The target is ferroxidase from Euplotes crassus.

Target sequence: MLANKRLLLKTLSARSAFFFCSIPSDKDLPMSKYHEISDHFLESLCEQFEAIDQSEIDDVILSQGVLRIDLADEKSTYIINKQSPNKQIWLSSPMSGPYRFDLDLESNKWVGKGEDCILDLLSKELSEWTGEEVQFVYENDLL

Starting binder sequence: QSEEEEEEIIRRLQAEFKYLVDILMAANEEDGEGELSEEEFDEIGERIMEVQREIYQRKKRLQ

Co-folded model of the target and the binder:
Amino acid sequence: MLANKRLLLKTLSARSAFFFCSIPSDKDLPMSKYHEISDHFLESLCEQFEAIDQSEIDDVILSQGVLRIDLADEKSTYIINKQSPNKQIWLSSPMSGPYRFDLDLESNKWVGKGEDCILDLLSKELSEWTGEEVQFVYENDLL
Amino acid sequence: QSEEEEEEIIRRLQAEFKYLVDILMAANEEDGEGELSEEEFDEIGERIMEVQREIYQRKKRLQ
Repeated sequence: MLANKRLLLKTLSARSAFFFCSIPSDKDLPMSKYHEISDHFLESLCEQFEAIDQSEIDDVILSQGVLRIDLADEKSTYIINKQSPNKQIWLSSPMSGPYRFDLDLESNKWVGKGEDCILDLLSKELSEWTGEEVQFVYENDLL
Repeated sequence: QSEEEEEEIIRRLQAEFKYLVDILMAANEEDGEGELSEEEFDEIGERIMEVQREIYQRKKRLQ
């Protein structure tokens, strides 16, 4: 496992990769920066879920890059977690299934296929679940 | 009868889902002893998403 990691880095030598790979800027994102941004995002999202009325949300737990939200029906659980090898955030929605989001460096938002961001998806689904307007926002908009 | 079998399959999938989530949350410390490898973390995450999709599709068929 560690040997494969070092071999992979060697075969992607900066000289060769940089001459051919000028496309996705998020592949150049340092792992430490990915962790900083993704951890901060999950912490903010955790706080926003904790602010939802207890009658709608049974439990909100953030541990080690995994955010778990149990809905008050005792059977529905959202999982939002880091996937460091791909520098992604993954979502397991009880309402609509799984999603994968990439960090868009221009907007600094986590976006999936079709340009929907994770917060728009969660806002739509939680609004439908609660019957009230629920809007999750990126941290800069919280202040 | 068929409906009861489907409900039992869903219950087992839900139990697996909870078990996998617990493993992921308990063992994902980056720098600690007993940390999941990148491959193990990815593998469990993939399994969680597969199980949740199966639960969703099976519940939809019961409605």

All structures and binding effects below are computed, reflecting how a structure prediction model judged the interface rather than any measurement.

## Round 1: Gln52Met

Gln52Met, in the binder's second helix, left predicted affinity about the same. Glutamine had hydrogen-bonded to the backbone of target Thr77 and touched Ser92. Methionine lost the bond but lay against Ser92 and Pro94, and the binder moved, gaining a salt bridge from its Lys59 to target Glu74. These changes may have cancelled out. The starting design remained the parent.

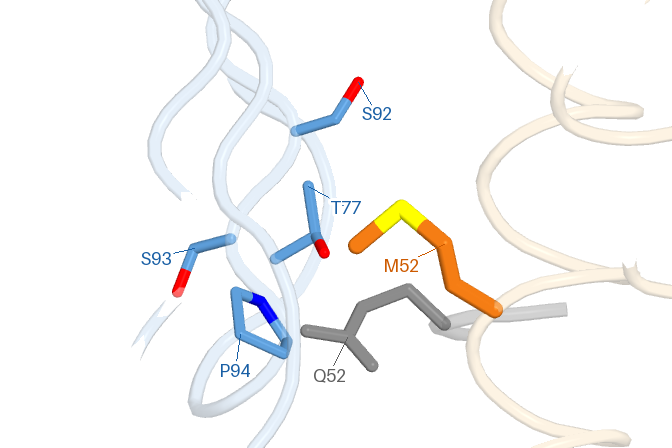
Gln52Met, with the old side chain gray, the new one orange, and target Thr77, Ser92, Ser93 and Pro94 blue. These views use one predicted model apiece and draw its polar contacts as dashes; the discussion ignores those that don't recur across predictions.

## Round 2: Glu29Leu

Glu29Leu, in the loop between the binder's helices, brought a predicted loss. Glutamate had rested against target Gln64, whereas leucine found no lasting partner. A polar side chain may better suit this probably exposed spot.

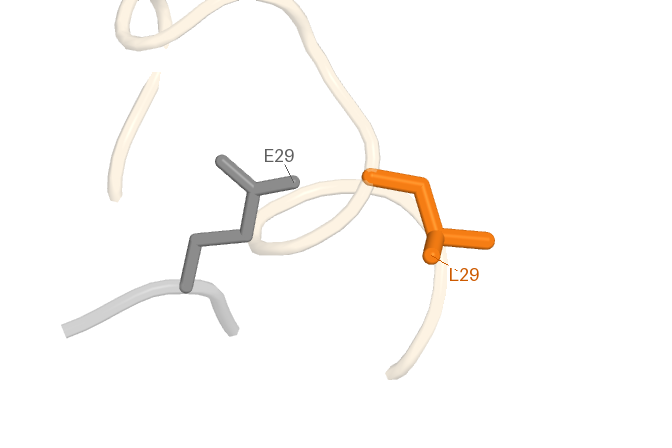
Glu29Leu, with the old binder overlaid on the new pose and no target residue near enough to draw.

## Round 3: Phe17Met/Leu24Tyr/Glu46Val

Phe17Met/Leu24Tyr/Glu46Val underperformed in silico. In the first helix, Phe17 had covered target Thr77 and Ile79, and Leu24 had met Val66; in the second, Glu46 had leaned on Trp90. The model could not place the variant reliably, and the loss cannot be assigned to any one substitution.

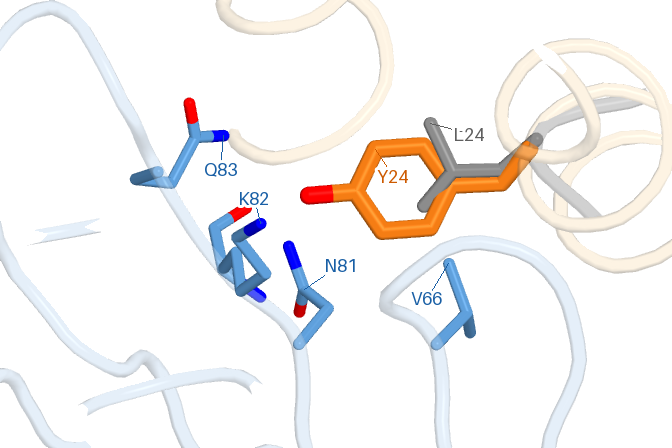
Leu24Tyr, overlaid on the parent's pose, near target Val66, Asn81 and Gln83.

## Round 4: Glu38Arg/Phe41Asn/Tyr56Ala

With Glu38Arg/Phe41Asn/Tyr56Ala, all in the second helix, the binder was less likely to bind, by the model. Glu38 had only grazed target Pro85, but Phe41 had contacted Gln83, and Tyr56 had lain against Met95 and Ser96. The variant's position was uncertain. Removing the aromatic rings plausibly cost packing, though their effects were not separated from the charge reversal.

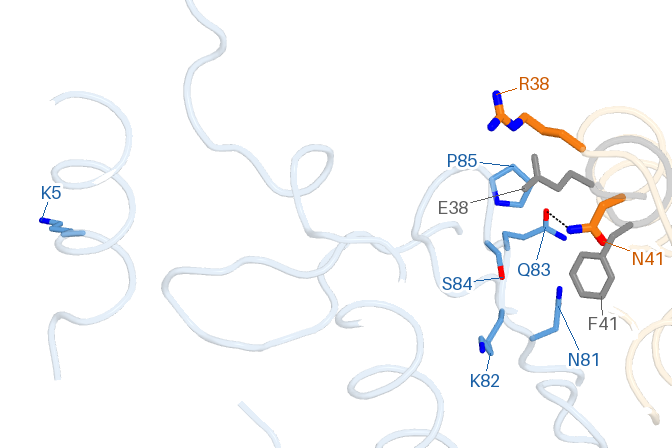
Phe41Asn and Glu38Arg near target Asn81, Gln83 and Pro85.

## Round 5: Asp42Ser

Asp42Ser made no real difference to the modelled interface. This second-helix aspartate had been at the fringe of target Gln83 and Trp90. Serine hydrogen-bonded to Gln83 as the binder shifted, but an exposed bond may gain little over bonding to water. The parent was kept.

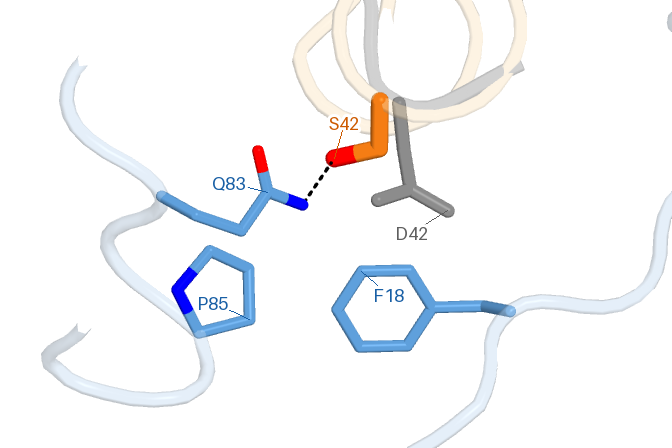
Asp42Ser near target Gln83 and Pro85, with the old binder overlaid on the new pose.

## Round 6: Ile48Met

Predicted affinity was lower with Ile48Met, in the second helix. Isoleucine had only brushed target Ser92, yet the variant had no dependable placement. So slight a contact does not explain the loss.

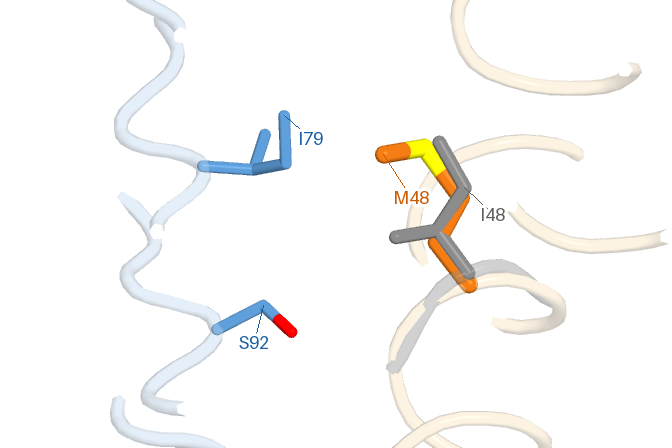
Ile48Met, overlaid on the parent's pose, near target Ile79 and Ser92.

## Round 7: Asn28Ser

Asn28Ser, at the end of the first helix, performed on a par with the parent in silico. Asparagine had hydrogen-bonded to the backbone of target Ser63 and Gln64. In an altered pose, serine bonded to both the backbone and side chain of Ser63 and touched Val66, apparently an even trade. It was not retained.

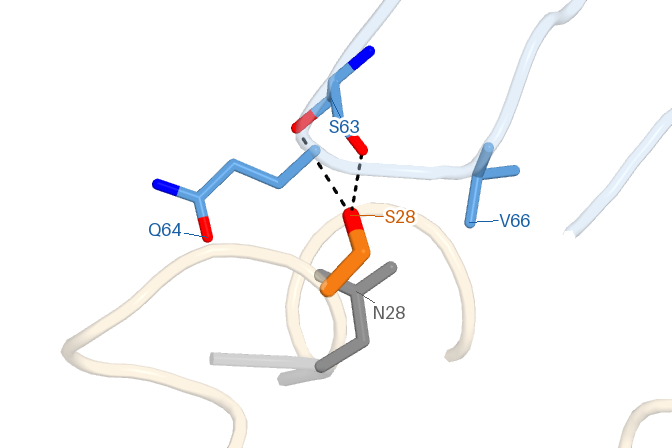
Asn28Ser beside target Ser63, Gln64 and Val66, with the old binder overlaid on the new pose.

## Round 8: Phe17Tyr/Lys18Leu/Asp42Gln

Phe17Tyr/Lys18Leu/Asp42Gln produced a predicted gain and became the parent. In the first helix, Phe17 had offered only packing, against target Thr77 and Ile79. Tyrosine lay against Thr77 and Ser92 and hydrogen-bonded to Ser92 and the Thr77 backbone, as its hydroxyl allows.

Next to it, Leu18 reached Thr77, where lysine had made no persistent contact. In the second helix, the longer Gln42 met target Gln83 and Pro85. The binder also repositioned, and the credit belongs to the set as a whole.

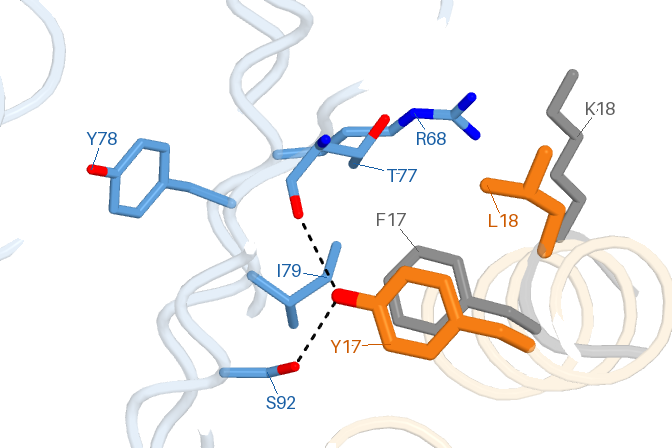
Phe17Tyr and Lys18Leu near target Arg68, Thr77, Ile79 and Ser92.

## Round 9: Gly45Tyr

The modelled interface deteriorated sharply with Gly45Tyr. This second-helix glycine had sat just within reach of target Gln83 and Trp90. With tyrosine, no trustworthy arrangement emerged, perhaps because the large, rigid ring did not fit the gap.

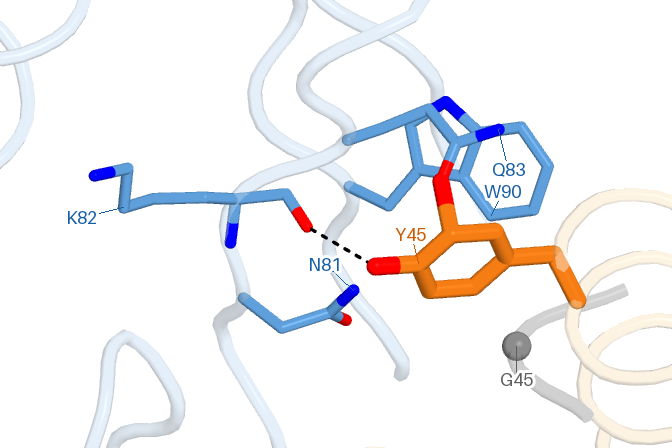
Gly45Tyr near target Asn81, Gln83 and Trp90.

## Round 10: Met49Phe

Met49Phe, in the middle of the second helix, caused a large predicted loss. Methionine had nestled among target Trp90, Ser92, Pro98 and Tyr99, and the variant could not be docked with confidence. A flexible chain probably follows this surface in a way that an equally hydrophobic ring cannot.

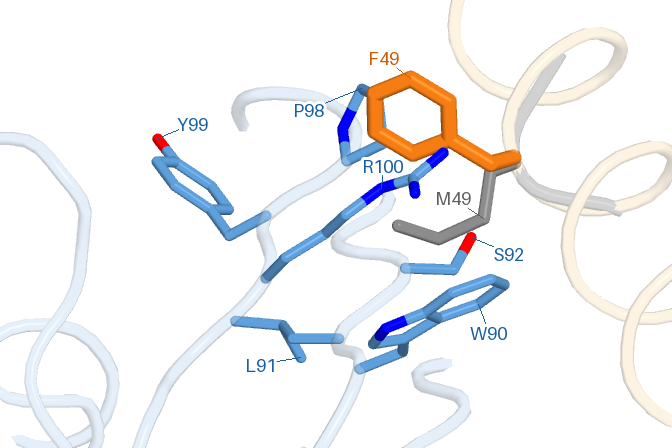
Met49Phe, overlaid on the parent's pose, among target Trp90, Ser92, Pro98 and Tyr99.

## Round 11: Tyr17Asp/Asp22Asn/Asn28Asp

Tyr17Asp/Asp22Asn/Asn28Asp, all in the first helix, was far less likely to bind, by the model. It removed the ring that engaged target Thr77 and Ser92, neutralized the salt-bridge partner of Arg68, and put a charge where asparagine had touched Gln64. Any of these could have contributed, and the resulting complex was too uncertain to interpret.

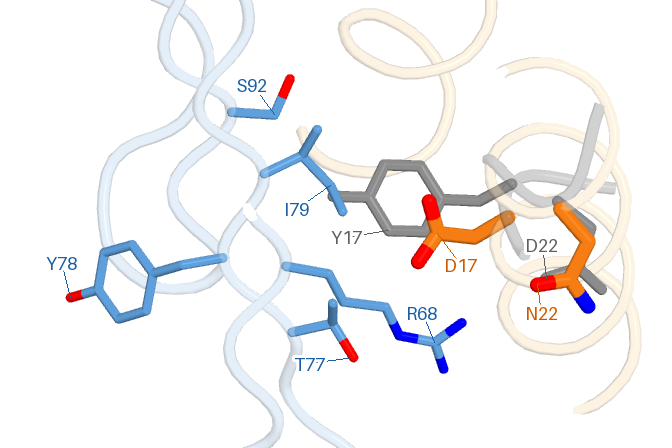
Tyr17Asp and Asp22Asn near target Arg68, Thr77 and Ser92.

## Round 12: Met25Tyr

Predicted affinity was much lower with Met25Tyr. This first-helix methionine had fitted against target Ile61, Val66 and Arg68, with a backbone hydrogen bond to Ser63. The model found no convincing fit for the variant. As at binder position 49, the site seemed to suit a pliable side chain better than a bulky aromatic one.

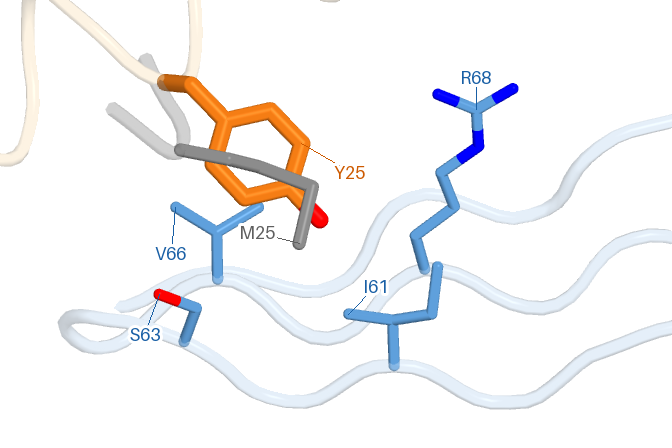
Met25Tyr among target Ile61, Ser63, Val66 and Arg68.

## Round 13: Asn28Leu

Asn28Leu outperformed the parent in silico and replaced it. By this stage, the asparagine ending the first helix merely touched target Gln64. Leucine spread across Ser63, Gln64 and Val66, with a backbone hydrogen bond to Gln64. As the binder resettled, its Met49 reached target Leu91, while its Gln42 and Gln52 lost packing against Gln83 and Ser92, respectively.

Serine here had also touched Val66, on an earlier parent and without benefit, so leucine's larger nonpolar surface may have made the difference.

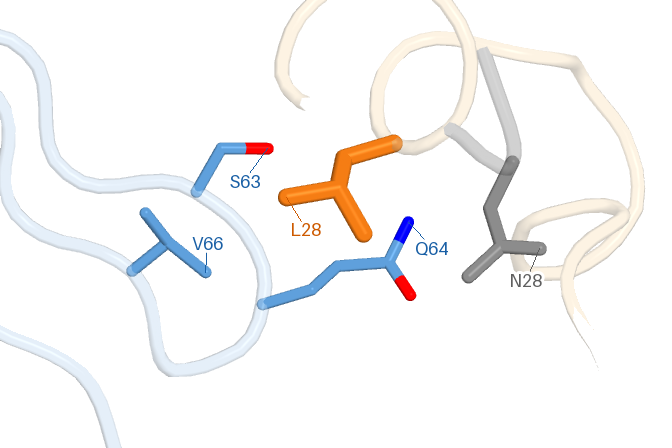
Asn28Leu beside target Ser63, Gln64 and Val66, with the old binder overlaid on the new pose.

## Round 14: Glu43Met

Glu43Met left predicted affinity essentially unchanged and was not kept. Neither side chain at this second-helix position held a contact with the target, so the added hydrophobic surface presumably had little to offer.

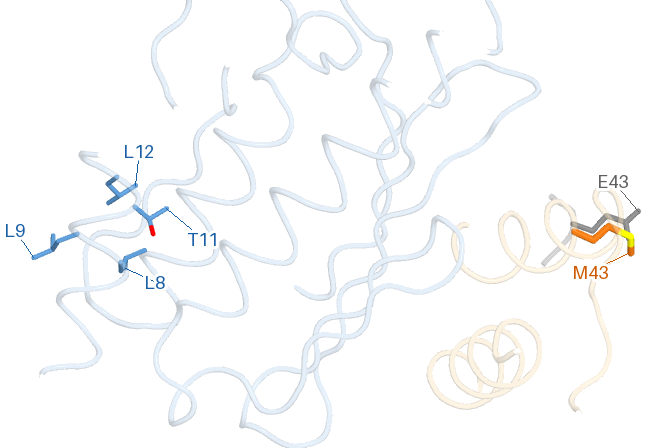
Glu43Met, with target Leu8, Leu9, Thr11 and Leu12 drawn.

## Round 15: Gly45Leu

The modelled interface improved with Gly45Leu, which was carried forward. Where glycine had scarcely reached target Gln83 and Trp90, leucine rested against Asn81. The binder also gained hydrogen bonds from its Gln42 to target Gln83 and from its Leu28 backbone to Ser63.

Given the loss with tyrosine on the previous parent, this gap appeared to accept a medium aliphatic group but not a large ring. Leucine also favors a helix more than glycine does, which may have helped.

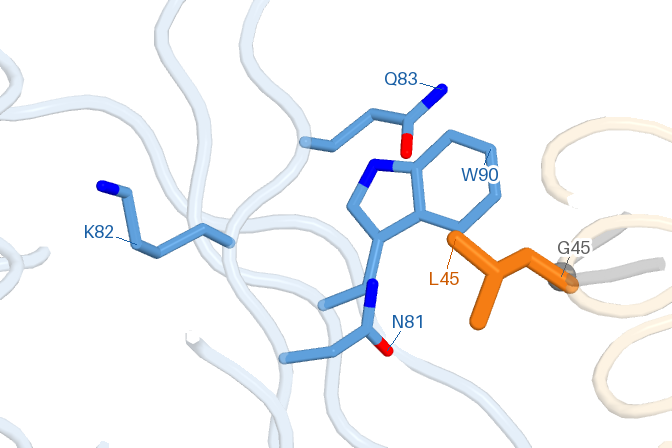
Gly45Leu near target Asn81, Gln83 and Trp90.

## Round 16: Glu39Gln/Ile44Thr/Arg53Gly

Glu39Gln/Ile44Thr/Arg53Gly, all in the second helix, was about as likely to bind as the parent, by the model, and was set aside. Positions 39 and 44 did not engage the target before or after. Arg53 had lain against target Pro98, which glycine only skimmed. That contact seemed dispensable, unless the other substitutions offset its loss.

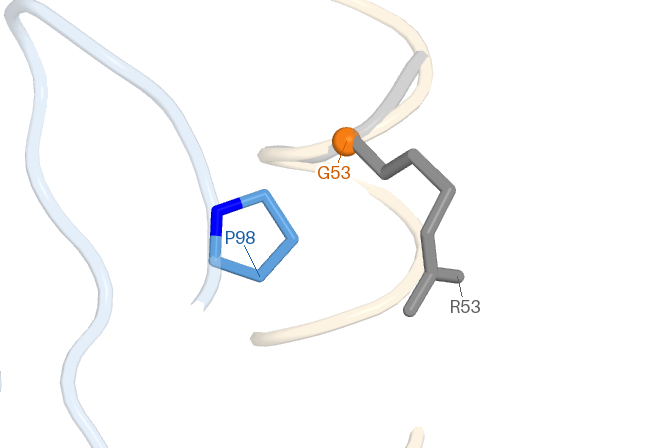
Arg53Gly beside target Pro98.

## Round 17: Tyr17Ala

Tyr17Ala gave a predicted loss. Alanine kept none of the first-helix tyrosine's packing or hydrogen bonds with target Thr77 and Ser92. Binder Val21 and Gln52 picked up Thr77, but Gln52 lost Ser92 and Gly97, and Met49 lost Tyr99. This isolated the tyrosine side chain as a contributor, without distinguishing its ring from its hydroxyl.

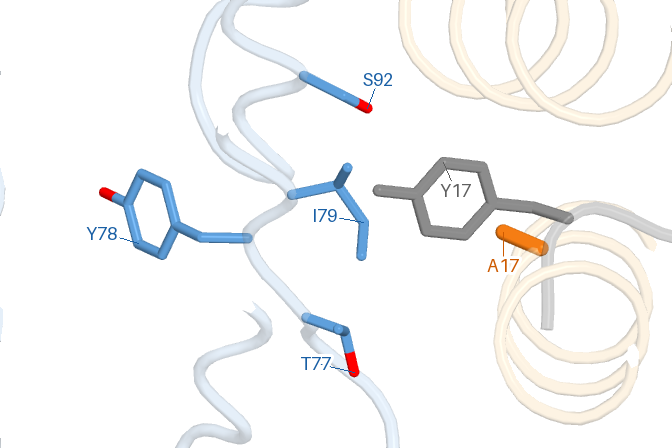
Tyr17Ala near target Thr77, Ile79 and Ser92.

## The final design

The best design came from round 15 and carried Phe17Tyr/Lys18Leu/Asn28Leu/Asp42Gln/Gly45Leu. It far outperformed the starting binder in silico, and its interface was predicted with confidence.

Final sequence: QSEEEEEEIIRRLQAEYLYLVDILMAALEEDGEGELSEEEFQEILERIMEVQREIYQRKKRLQ

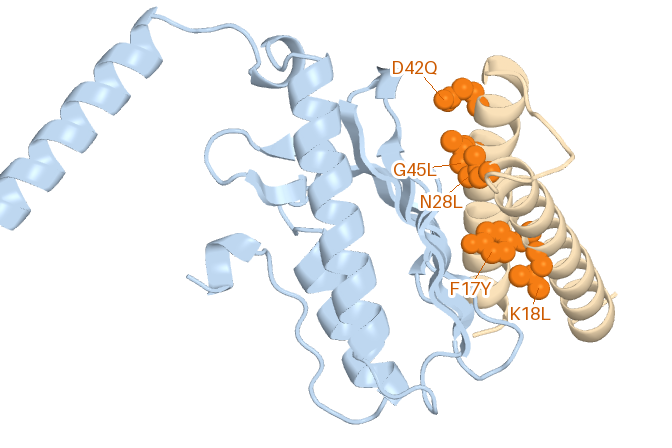
The final complex, with the target pale blue, the binder pale orange and the side chains that differ from the start as orange spheres.

On the binder's first helix, the predictions favor tyrosine at 17 to pack and hydrogen-bond at target Thr77 and Ser92, flexible methionine at 25 against Ile61, Val66 and Arg68, and leucine at 28 over Gln64 and Val66. On the second, they favor a medium aliphatic side chain at 45 against target Asn81, and methionine at 49 among Trp90, Ser92, Pro98 and Tyr99.

Other contacts in the final model were less directly tested. Binder Asp22 and Glu46 formed salt bridges with target Arg68 and Arg100, binder Gln42 and Gln52 hydrogen-bonded to target Gln83 and Ser92, and binder Val21, Phe41 and Tyr56 added packing.

The predictions argue most strongly against large aromatic rings at binder positions 25, 45 and 49. They also disfavor cutting Tyr17 back to alanine, leucine at loop position 29, and methionine in place of Ile48.